# Nanobody variants against a DUF4258 domain-containing protein

The target is a DUF4258 domain-containing protein.

Target sequence: MRFTKHAEDKLKLLKEHGFNIPENFVEEVVRSPDFITYEKYGRKAAYRRLDDRLALRVIYEEVGNEIVVVTVMVVRRARYEKNSVR

Starting nanobody, numbered sequentially along the chain rather than by an antibody scheme: QVQLQESGGGLVQPGGSLRLSCAASGFTVNTYTMGWFRQAPGKEREFVAASSYVFGSTNYADSVKGRFTISTDNAKNTVYLQMNSLNSGDTAVYYCAASRSPTARLRSPSEYDYWGQGTQVTVSS

Predicted structure:
């Protein structure tokens, strides 16, 4: 599994905002998500809860047999947990 | 599979110190919330301390603040509880716990997914 420069920059930004997200946590989110959504251009989003309000959202691609982490972000769980009602 | 094994409990005099260890396997301690709970005879299991690497924070029960310190050694995949200035009210079985939610604000036992078997700490003169 490898990280784009953009994903690495996002992890540094998250750390500056109090979210110390190690790369092995991102890898665990992709391997064992709470759920996955299918994004445009063959990308997927893996989600893992952080607390009762927030989750980590990991955008990734599968290129051959390799997983490439494109970006990471912290999101509110209410936004993505509404997929069954939207 | 996820396993937690506590060690380091024992008999200690009032005012003494003791360090508990919790060896973890099946996951990396810096990806979960690691917590310590304790249970005295006839009482409910109560929160002691929690640590979150992801949030860069720790949380302590008021009764142990300033006396207890939770810490981790990622190379050994081990969590510690340093207990100083012990008194008889600290006598209990101490449990290590882990949650898939990486927030240190998890104070309820129901928010923790994995538990160790416990180690006895006895404070007596």
């Amino acid at each position: 599994m490898r990280f784009t420069k953009h994903a690495e920059d996002k992890l540094k930004l998250l750390k500056e905002h109090g979210f110390n997200i190690p790369e092995n946590f991102v890898e665990e989110v992709v391997r064992s998500p709470d759920f996955i959504t299918y994004e445009k251009y063959g990308r997927k989003a893996a989600y893992r809860r952080l607390d009762d309000r927030l989750a980590l959202r990991v955008i990734y691609e599968e290129v051959g047999n390799e997983i490439v982490v494109v970006t990471v972000m912290v999101v509110r769980r209410a936004r993505y947990e509404k997929n069954s009602v939207r | 599979q996820v396993q937690l094994q506590e060690s380091g409990g024992g008999l200690v005099q009032p005012g003494g110190s003791l360090r508990l260890s919790c060896a973890a396997s099946g996951f990396t301690v810096n990806t979960y919330t690691m917590g310590w709970f304790r249970q005295a005879p006839g009482k409910e299991r109560e929160f002691v301390a929690a640590s979150s690497y992801v949030f860069g924070s720790t949380n302590y029960a008021d009764s142990v603040k300033g006396r207890f310190t939770i810490s981790t050694d990622n190379a050994k995949n081990t969590v510690y509880l340093q207990m100083n200035s012990l008194n008889s009210g600290d006598t209990a079985v101490y449990y290590c716990a882990a949650s898939r939610s990486p927030t240190a604000r998890l104070r309820s036992p129901s928010e923790y997914d994995y538990w160790g078997q416990g180690t006895q700490v006895t404070v007596s003169s």

The structures and binding outcomes here are all computed predictions, with no measured affinity behind them.

## The CDR3 and CDR2 loops

The first variant changes the binder's arginine 100 to serine, and predicted affinity falls sharply. In the starting design, this CDR3 arginine forms a salt bridge with the target's Asp34 and a hydrogen bond to the backbone of its Ser32. It also rests against target Arg48, despite the positive charge of that residue and the neighboring Arg49. With serine, the model finds no reliable way to place the binder. A short, neutral side chain presumably cannot replace the reach and charge of arginine, and the starting design remains the running best.

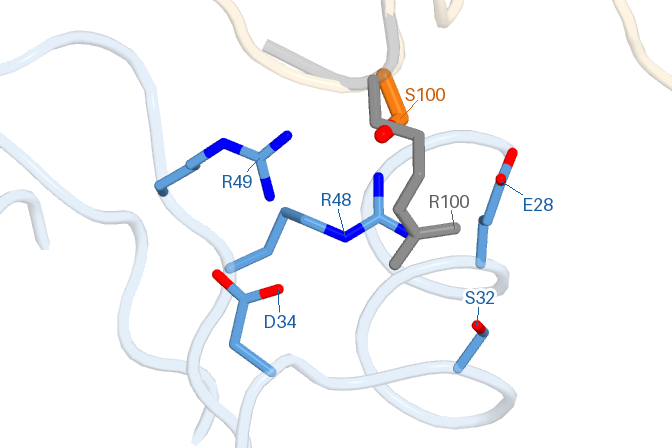
Arginine 100 to serine, laid onto the earlier pose near target Ser32, Asp34, Arg48 and Arg49, with the old side chain in gray, the new one in orange and target residues in blue. Throughout, dashed lines are the polar contacts of just the one model drawn; some don't hold up in repeat predictions, and the text doesn't count them.

Changing proline 102 to valine, also in CDR3, leaves predicted affinity about where it was. Both side chains are compact and nonpolar, and both sit against the target's Phe25 and Leu50. Valine, which has the backbone NH that proline lacks, adds a backbone-to-backbone hydrogen bond with Leu50. Elsewhere, the backbone of binder Thr31 bonds to target Arg48 and binder Phe55 meets target Asp51, but binder Arg105 loses its salt bridge to Asp51. These gains and losses may cancel, and the change is not kept.

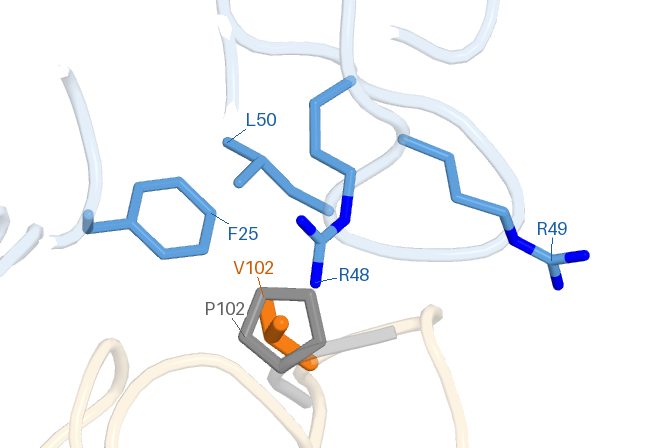
Proline 102 to valine, with target Phe25, Arg48, Arg49 and Leu50.

A variant combining tyrosine 53 to serine with arginine 100 to proline is less likely to bind, by the model. In the starting design, Tyr53 of CDR2 lies against target Pro22, and its backbone bonds to target Asn20. The variant has no dependable bound structure, so its contacts cannot be read. Proline cannot form the salt bridge to target Asp34, which is a plausible cause, but the effects of the two changes cannot be separated. Neither is carried forward.

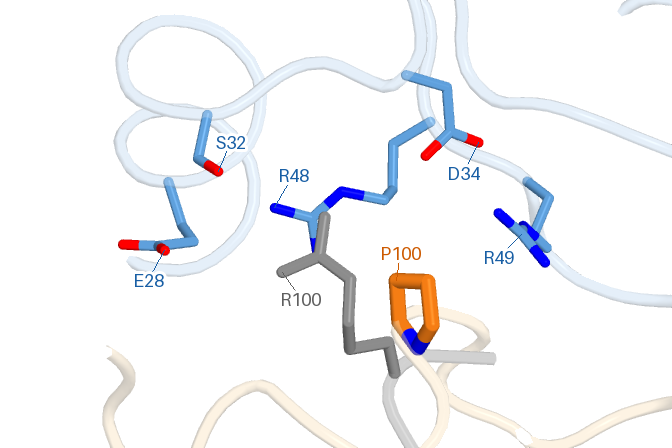
Arginine 100 to proline, with target Ser32, Asp34, Arg48 and Arg49.

## CDR1 and the target helix

Predicted affinity rises when the binder's threonine 31 changes to phenylalanine. Threonine touches Asn24 and Phe25 on a target helix. The larger ring keeps these contacts and extends to Glu28, while the residue's backbone forms a hydrogen bond with target Arg48. Two neighbors in CDR1 give up hydrogen bonds, Asn30 to target Asn24 and Tyr32 to target Glu28. Broader nonpolar coverage of the helix appears to outweigh those losses, and this variant becomes the running best.

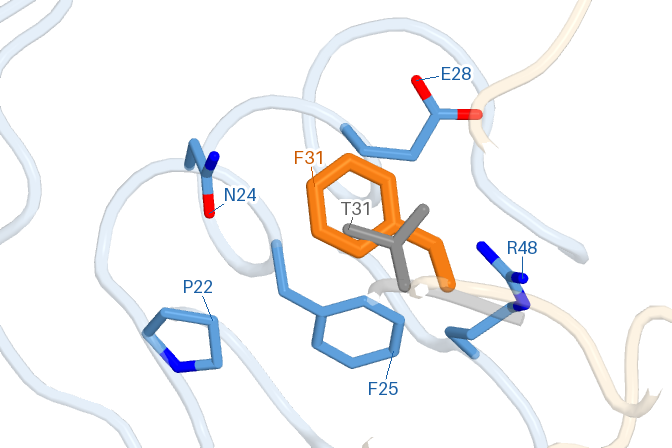
Threonine 31 to phenylalanine, with target Asn24, Phe25, Glu28 and Arg48.

Changing the new phenylalanine 31 to valine lowers predicted affinity. Valine still touches target Asn24, Phe25 and Glu28, and binder Asn30 recovers its hydrogen bond to Asn24. However, the backbones of binder residues 31 and 100 both lose their bonds to target Arg48. Touching the same helix residues is evidently not enough, perhaps because the smaller side chain covers less surface and seats the loops differently.

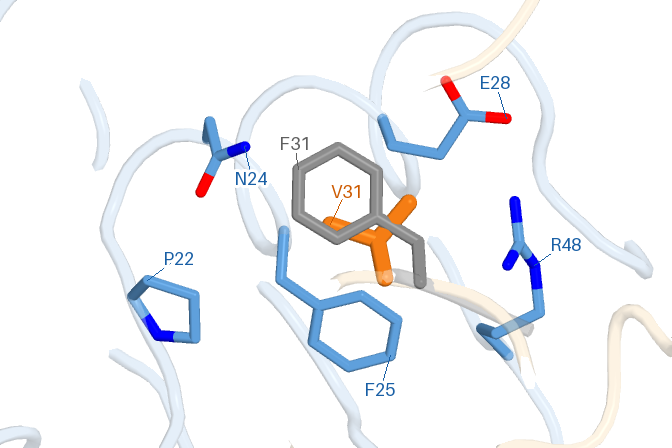
Phenylalanine 31 to valine, with target Asn24, Phe25, Glu28 and Arg48.

With phenylalanine 31 to methionine, the binder is again less likely to bind, by the model. Methionine reaches target Asn24 and Phe25 but loses both the contact with Glu28 and the backbone bond to Arg48. Taken with valine, this suggests that a broad, rigid, nonpolar ring fits here better than a branched or flexible aliphatic chain. Phe31 stays in the running best.

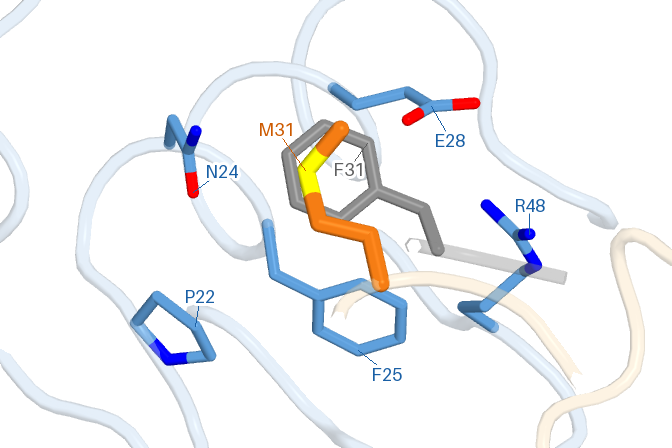
Phenylalanine 31 to methionine, with target Asn24, Phe25, Glu28 and Arg48.

## CDR3 and the target from Ser32 to Asp52

The change of proline 102 to glutamate brings a steep fall in predicted affinity. In the running best, this proline lies against target Leu50, and with glutamate the model settles on no clear complex. The change would put a negative charge against a nonpolar side chain and close to the target's acidic Asp51. Since valine is tolerated, the likely problem is the charge or length of glutamate more than the loss of the proline ring.

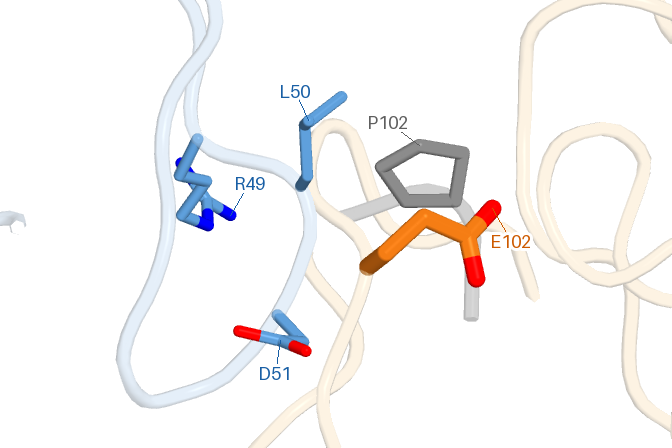
Proline 102 to glutamate, laid onto the earlier pose, with target Arg49, Leu50 and Asp51.

Changing glutamate 111 to histidine makes the design more likely to bind, by the model. The CDR3 glutamate has no consistent contact with the target, whereas histidine rests against target Asp52. Removing a negative charge near this acidic loop may matter as much as the new contact.

The rest of the interface also adjusts. Binder Val54 meets target Pro22, and binder Arg100 and Thr103 gain hydrogen bonds to the target backbone at Pro33 and Leu50, respectively. Binder Phe55 leaves target Phe19, and Thr103 no longer lies against target Asp51. The variant, carrying Phe31 and His111, is the new running best.

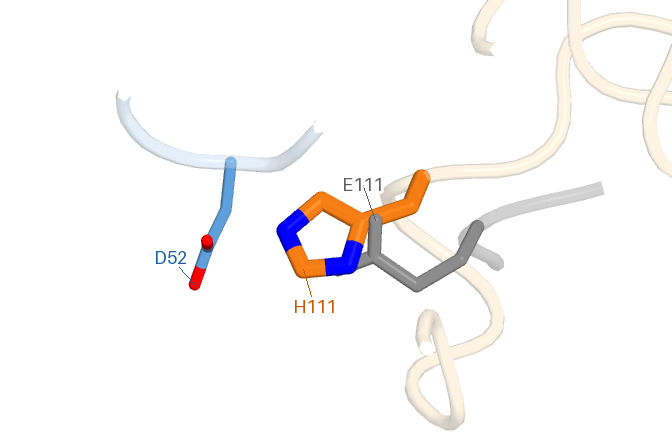
Glutamate 111 to histidine, with target Asp52.

Arginine 100 to serine, repeated in this background, again cuts predicted affinity sharply. This time the complex can be inspected. Serine keeps the contact and backbone hydrogen bond with target Arg48, but offers Asp34 only a hydrogen bond in place of the salt bridge. Arginine's bonds to the side chain of target Ser32 and to the backbone of Ser32 and Pro33 all disappear. Relief from the like charges of target Arg48 and Arg49 does not appear to compensate, so Arg100 is retained.

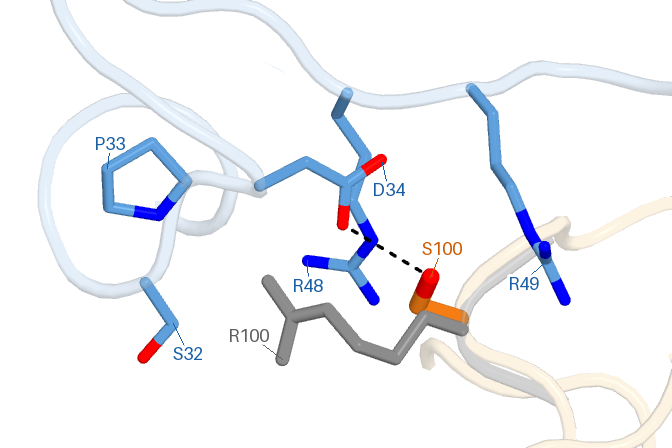
Arginine 100 to serine, with target Ser32, Pro33, Asp34, Arg48 and Arg49.

## CDR1 and the end of CDR3

Phenylalanine 31 to histidine, made together with aspartate 113 to tyrosine, leaves the design far less likely to bind, by the model. In the running best, Phe31 covers the target helix and Asp113, at the end of CDR3, forms a salt bridge with target Arg49. No trustworthy placement emerges for the variant. Histidine is smaller and more polar than phenylalanine, and tyrosine has no negative charge to offer Arg49. Either change could be responsible, and both are dropped.

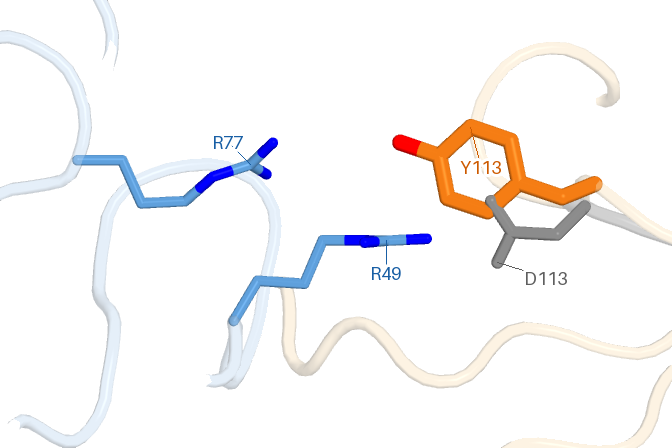
Aspartate 113 to tyrosine, laid onto the earlier pose, with target Arg49 and Arg77.

Predicted affinity also falls steeply with tyrosine 32 to arginine. This CDR1 tyrosine only grazes the target's Glu28, Ser32 and Arg48, yet without it the model cannot position the binder with any certainty. Such light contacts do not explain so large a loss. The ring may support the shape of the binder's loops, or a new positive charge may be unwelcome near target Arg48. The running best is unchanged.

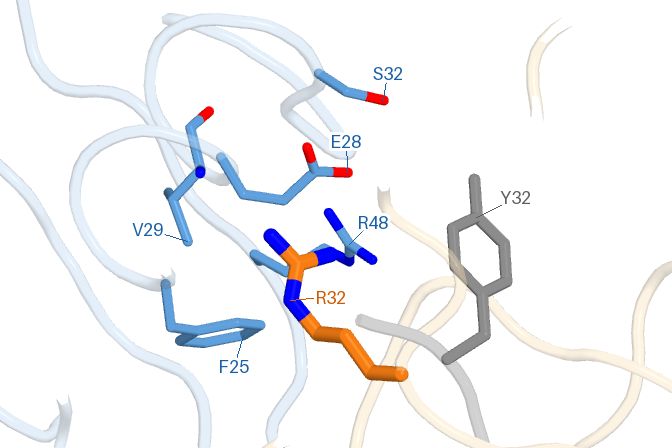
Tyrosine 32 to arginine, laid onto the earlier pose, with target Glu28, Ser32 and Arg48.

## CDR2 and the middle of CDR3

The next variant pairs tyrosine 53 to leucine with threonine 103 to serine, and predicted affinity rises. By this stage Tyr53 has no persistent contact with the target, and leucine makes none either. At binder position 103, threonine's hydrogen bond to the backbone of target Leu50 gives way to a serine contact with target Asp51. Binder Ser101 also loses a hydrogen bond to the Asp51 backbone. The contacts offer no clear reason for the gain, and neither change can be credited alone. Both join Phe31 and His111 in the running best.

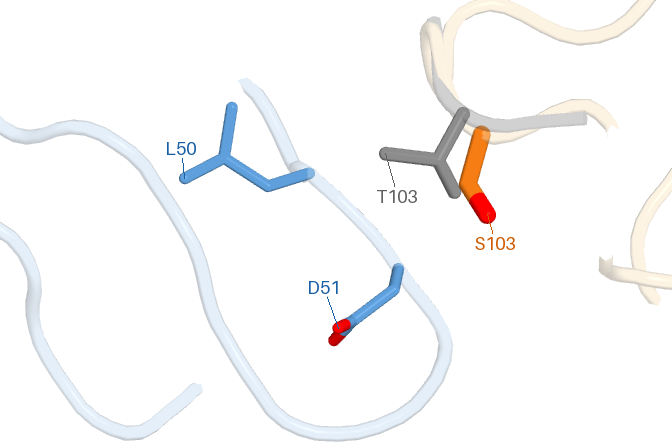
Threonine 103 to serine, with target Leu50 and Asp51.

Combining valine 54 to isoleucine with leucine 106 to alanine lowers predicted affinity. In CDR2, isoleucine sits against target Pro22 and Phe25, as valine does. In CDR3, Leu106 lies across target Asp51 and Asp52, and the much shorter alanine holds on to neither, although binder Ser101 regains its bond to the Asp51 backbone. The lost leucine contacts are the more visible explanation, but a cost from isoleucine cannot be excluded. The pair is not kept.

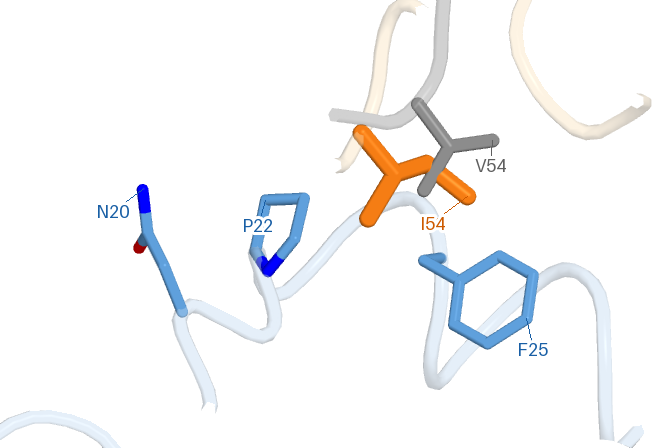
Valine 54 to isoleucine, with target Asn20, Pro22 and Phe25.

## CDR1 and CDR3 beside the target's charged residues

Changing tyrosine 32 to aspartate makes binding much less likely, by the model. Tyrosine again has only marginal contact with target Glu28, Ser32 and Arg48, and the variant yields no convincing complex. Aspartate could be repelled by Glu28, but arginine, with the opposite charge, also fares badly here. The shared explanation may be that this position needs an uncharged ring, possibly to organize the binder's own loops.

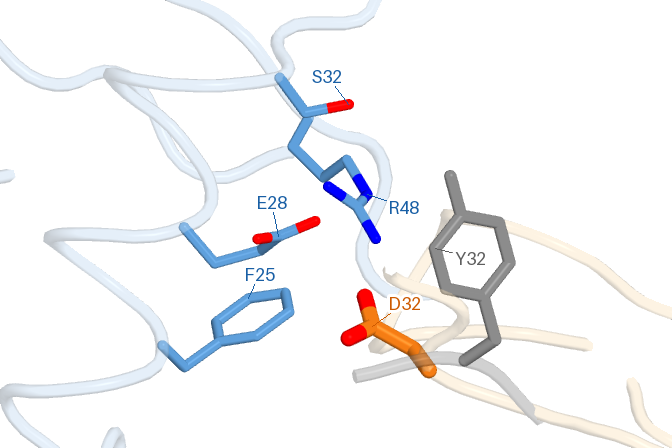
Tyrosine 32 to aspartate, laid onto the earlier pose, with target Glu28, Ser32 and Arg48.

Arginine 100 to tyrosine produces a large fall in predicted affinity. The bound structure becomes too uncertain to describe. Tyrosine is long and can form hydrogen bonds, but it cannot pair a charge with target Asp34 or readily reproduce arginine's bonds to target Ser32 and Pro33. Together with the serine results, this suggests that the site needs the positively charged guanidinium group, and that bulk is no substitute.

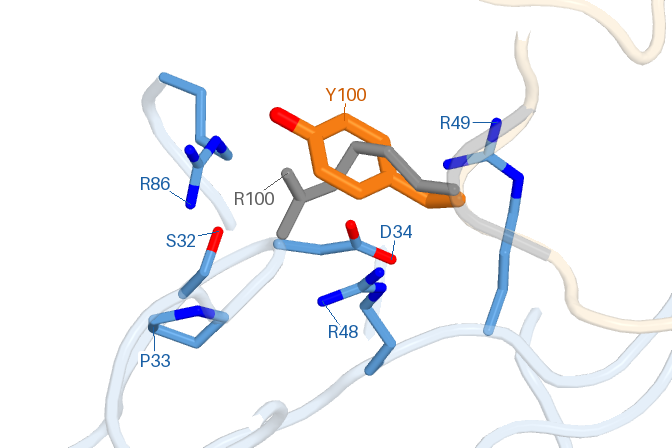
Arginine 100 to tyrosine, laid onto the earlier pose, with target Ser32, Pro33, Asp34, Arg48 and Arg49.

With leucine 106 to glycine as the only change, predicted affinity falls a long way. As in the alanine variant, the contacts with target Asp51 and Asp52 vanish while binder Ser101 gains a bond to the Asp51 backbone. This result isolates position 106 and supports a role for the leucine side chain, even against acidic neighbors. Glycine may also loosen CDR3, which could explain why it costs more than the variant containing alanine.

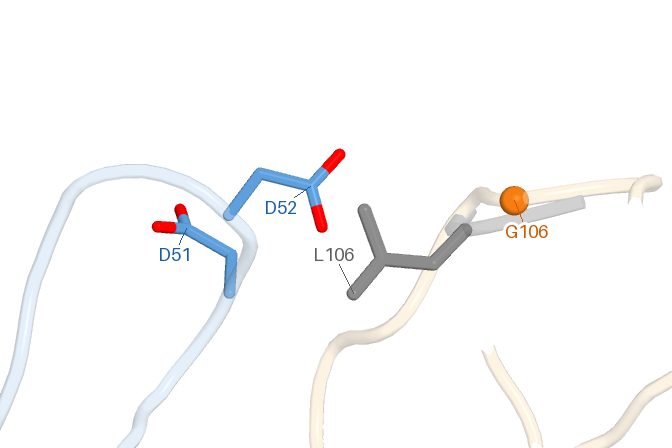
Leucine 106 to glycine, with target Asp51 and Asp52.

Changing serine 101 to aspartate leaves the binder far less likely to bind, by the model. Serine forms a hydrogen bond to the backbone of target Leu50. Aspartate instead bonds to the backbone of target Asp51 and Asp52 and presses against Arg49 and Asp51, while binder Leu106 loses its hold on both target aspartates. The new contacts probably count for little because they bring a negative charge into an acidic loop and displace the leucine. Ser101 is retained.

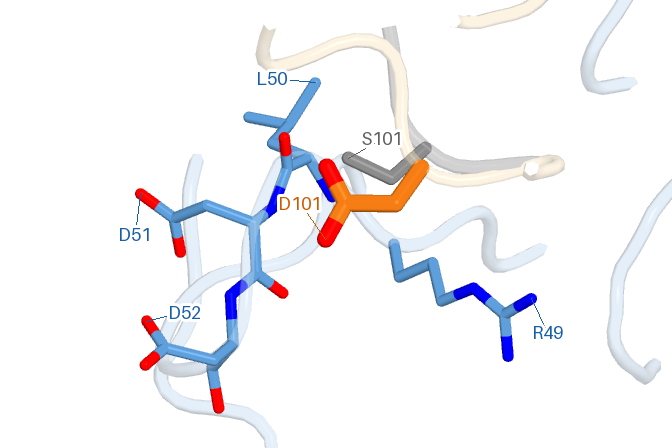
Serine 101 to aspartate, with target Arg49, Leu50, Asp51 and Asp52.

Predicted affinity falls when aspartate 113 changes to leucine. The salt bridge to target Arg49 is lost, and leucine finds no lasting contact in its place. Binder Val54 also slips off target Pro22, and binder Arg100 no longer lies close to the like charge of Arg49. A negative charge appears useful here because it faces a basic target residue, unlike the aspartate at position 101. The running best keeps Asp113.

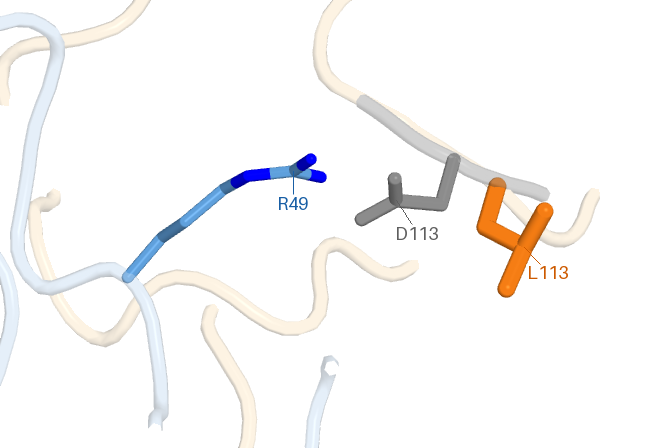
Aspartate 113 to leucine, with target Arg49.

## The final design

The best design overall carries four changes: threonine 31 to phenylalanine, tyrosine 53 to leucine, threonine 103 to serine and glutamate 111 to histidine. It is far more likely to bind than the starting design, by the model, and its interface is predicted with confidence.

Final sequence: QVQLQESGGGLVQPGGSLRLSCAASGFTVNFYTMGWFRQAPGKEREFVAASSLVFGSTNYADSVKGRFTISTDNAKNTVYLQMNSLNSGDTAVYYCAASRSPSARLRSPSHYDYWGQGTQVTVSS

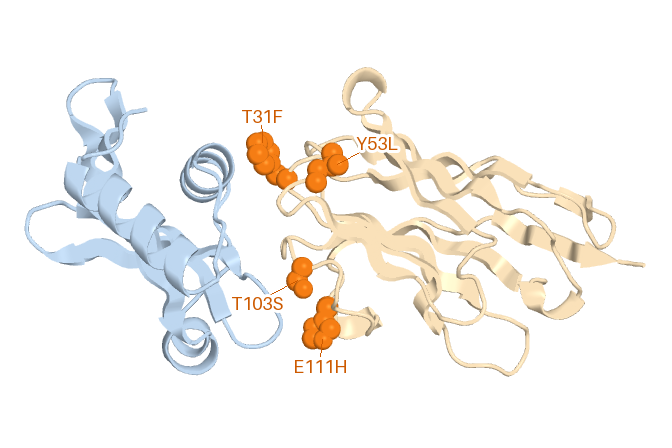
The whole final complex, with the target in pale blue, the binder in pale orange and the side chains that differ from the start as orange spheres.

## What the predictions favor against this target

The predictions favor a binder that combines nonpolar coverage around the target's Phe25 with well-placed charges. Binder position 31 does best with phenylalanine, spanning target Asn24, Phe25 and Glu28. Position 102 suits a compact nonpolar residue, proline or valine, against target Phe25 and Leu50. Binder Val54 on target Pro22 and Phe25, and binder Phe55 on target Ile21, extend this surface, though neither is tested alone.

Among the polar contacts, the predictions most consistently favor binder Arg100, which pairs with target Asp34 and bonds to Ser32 and Pro33. They also favor binder Asp113 opposite target Arg49. Along the target loop from Leu50 to Asp52, the preferred binder residues are a small, neutral serine at 101 and a bulky leucine at 106, with histidine preferred to glutamate at 111. His111 has no steady contact in the final structure, so its benefit may be indirect, and Leu53 and Ser103 are supported only as a pair.

The changes to avoid, by these predictions, are replacing the binder's Arg100, shrinking Leu106, removing the charge of Asp113, and placing acidic side chains at 101 or 102, near the target's acidic loop. Binder Tyr32 is also best left in place, since neither charged replacement is tolerated despite its slight contact with the target.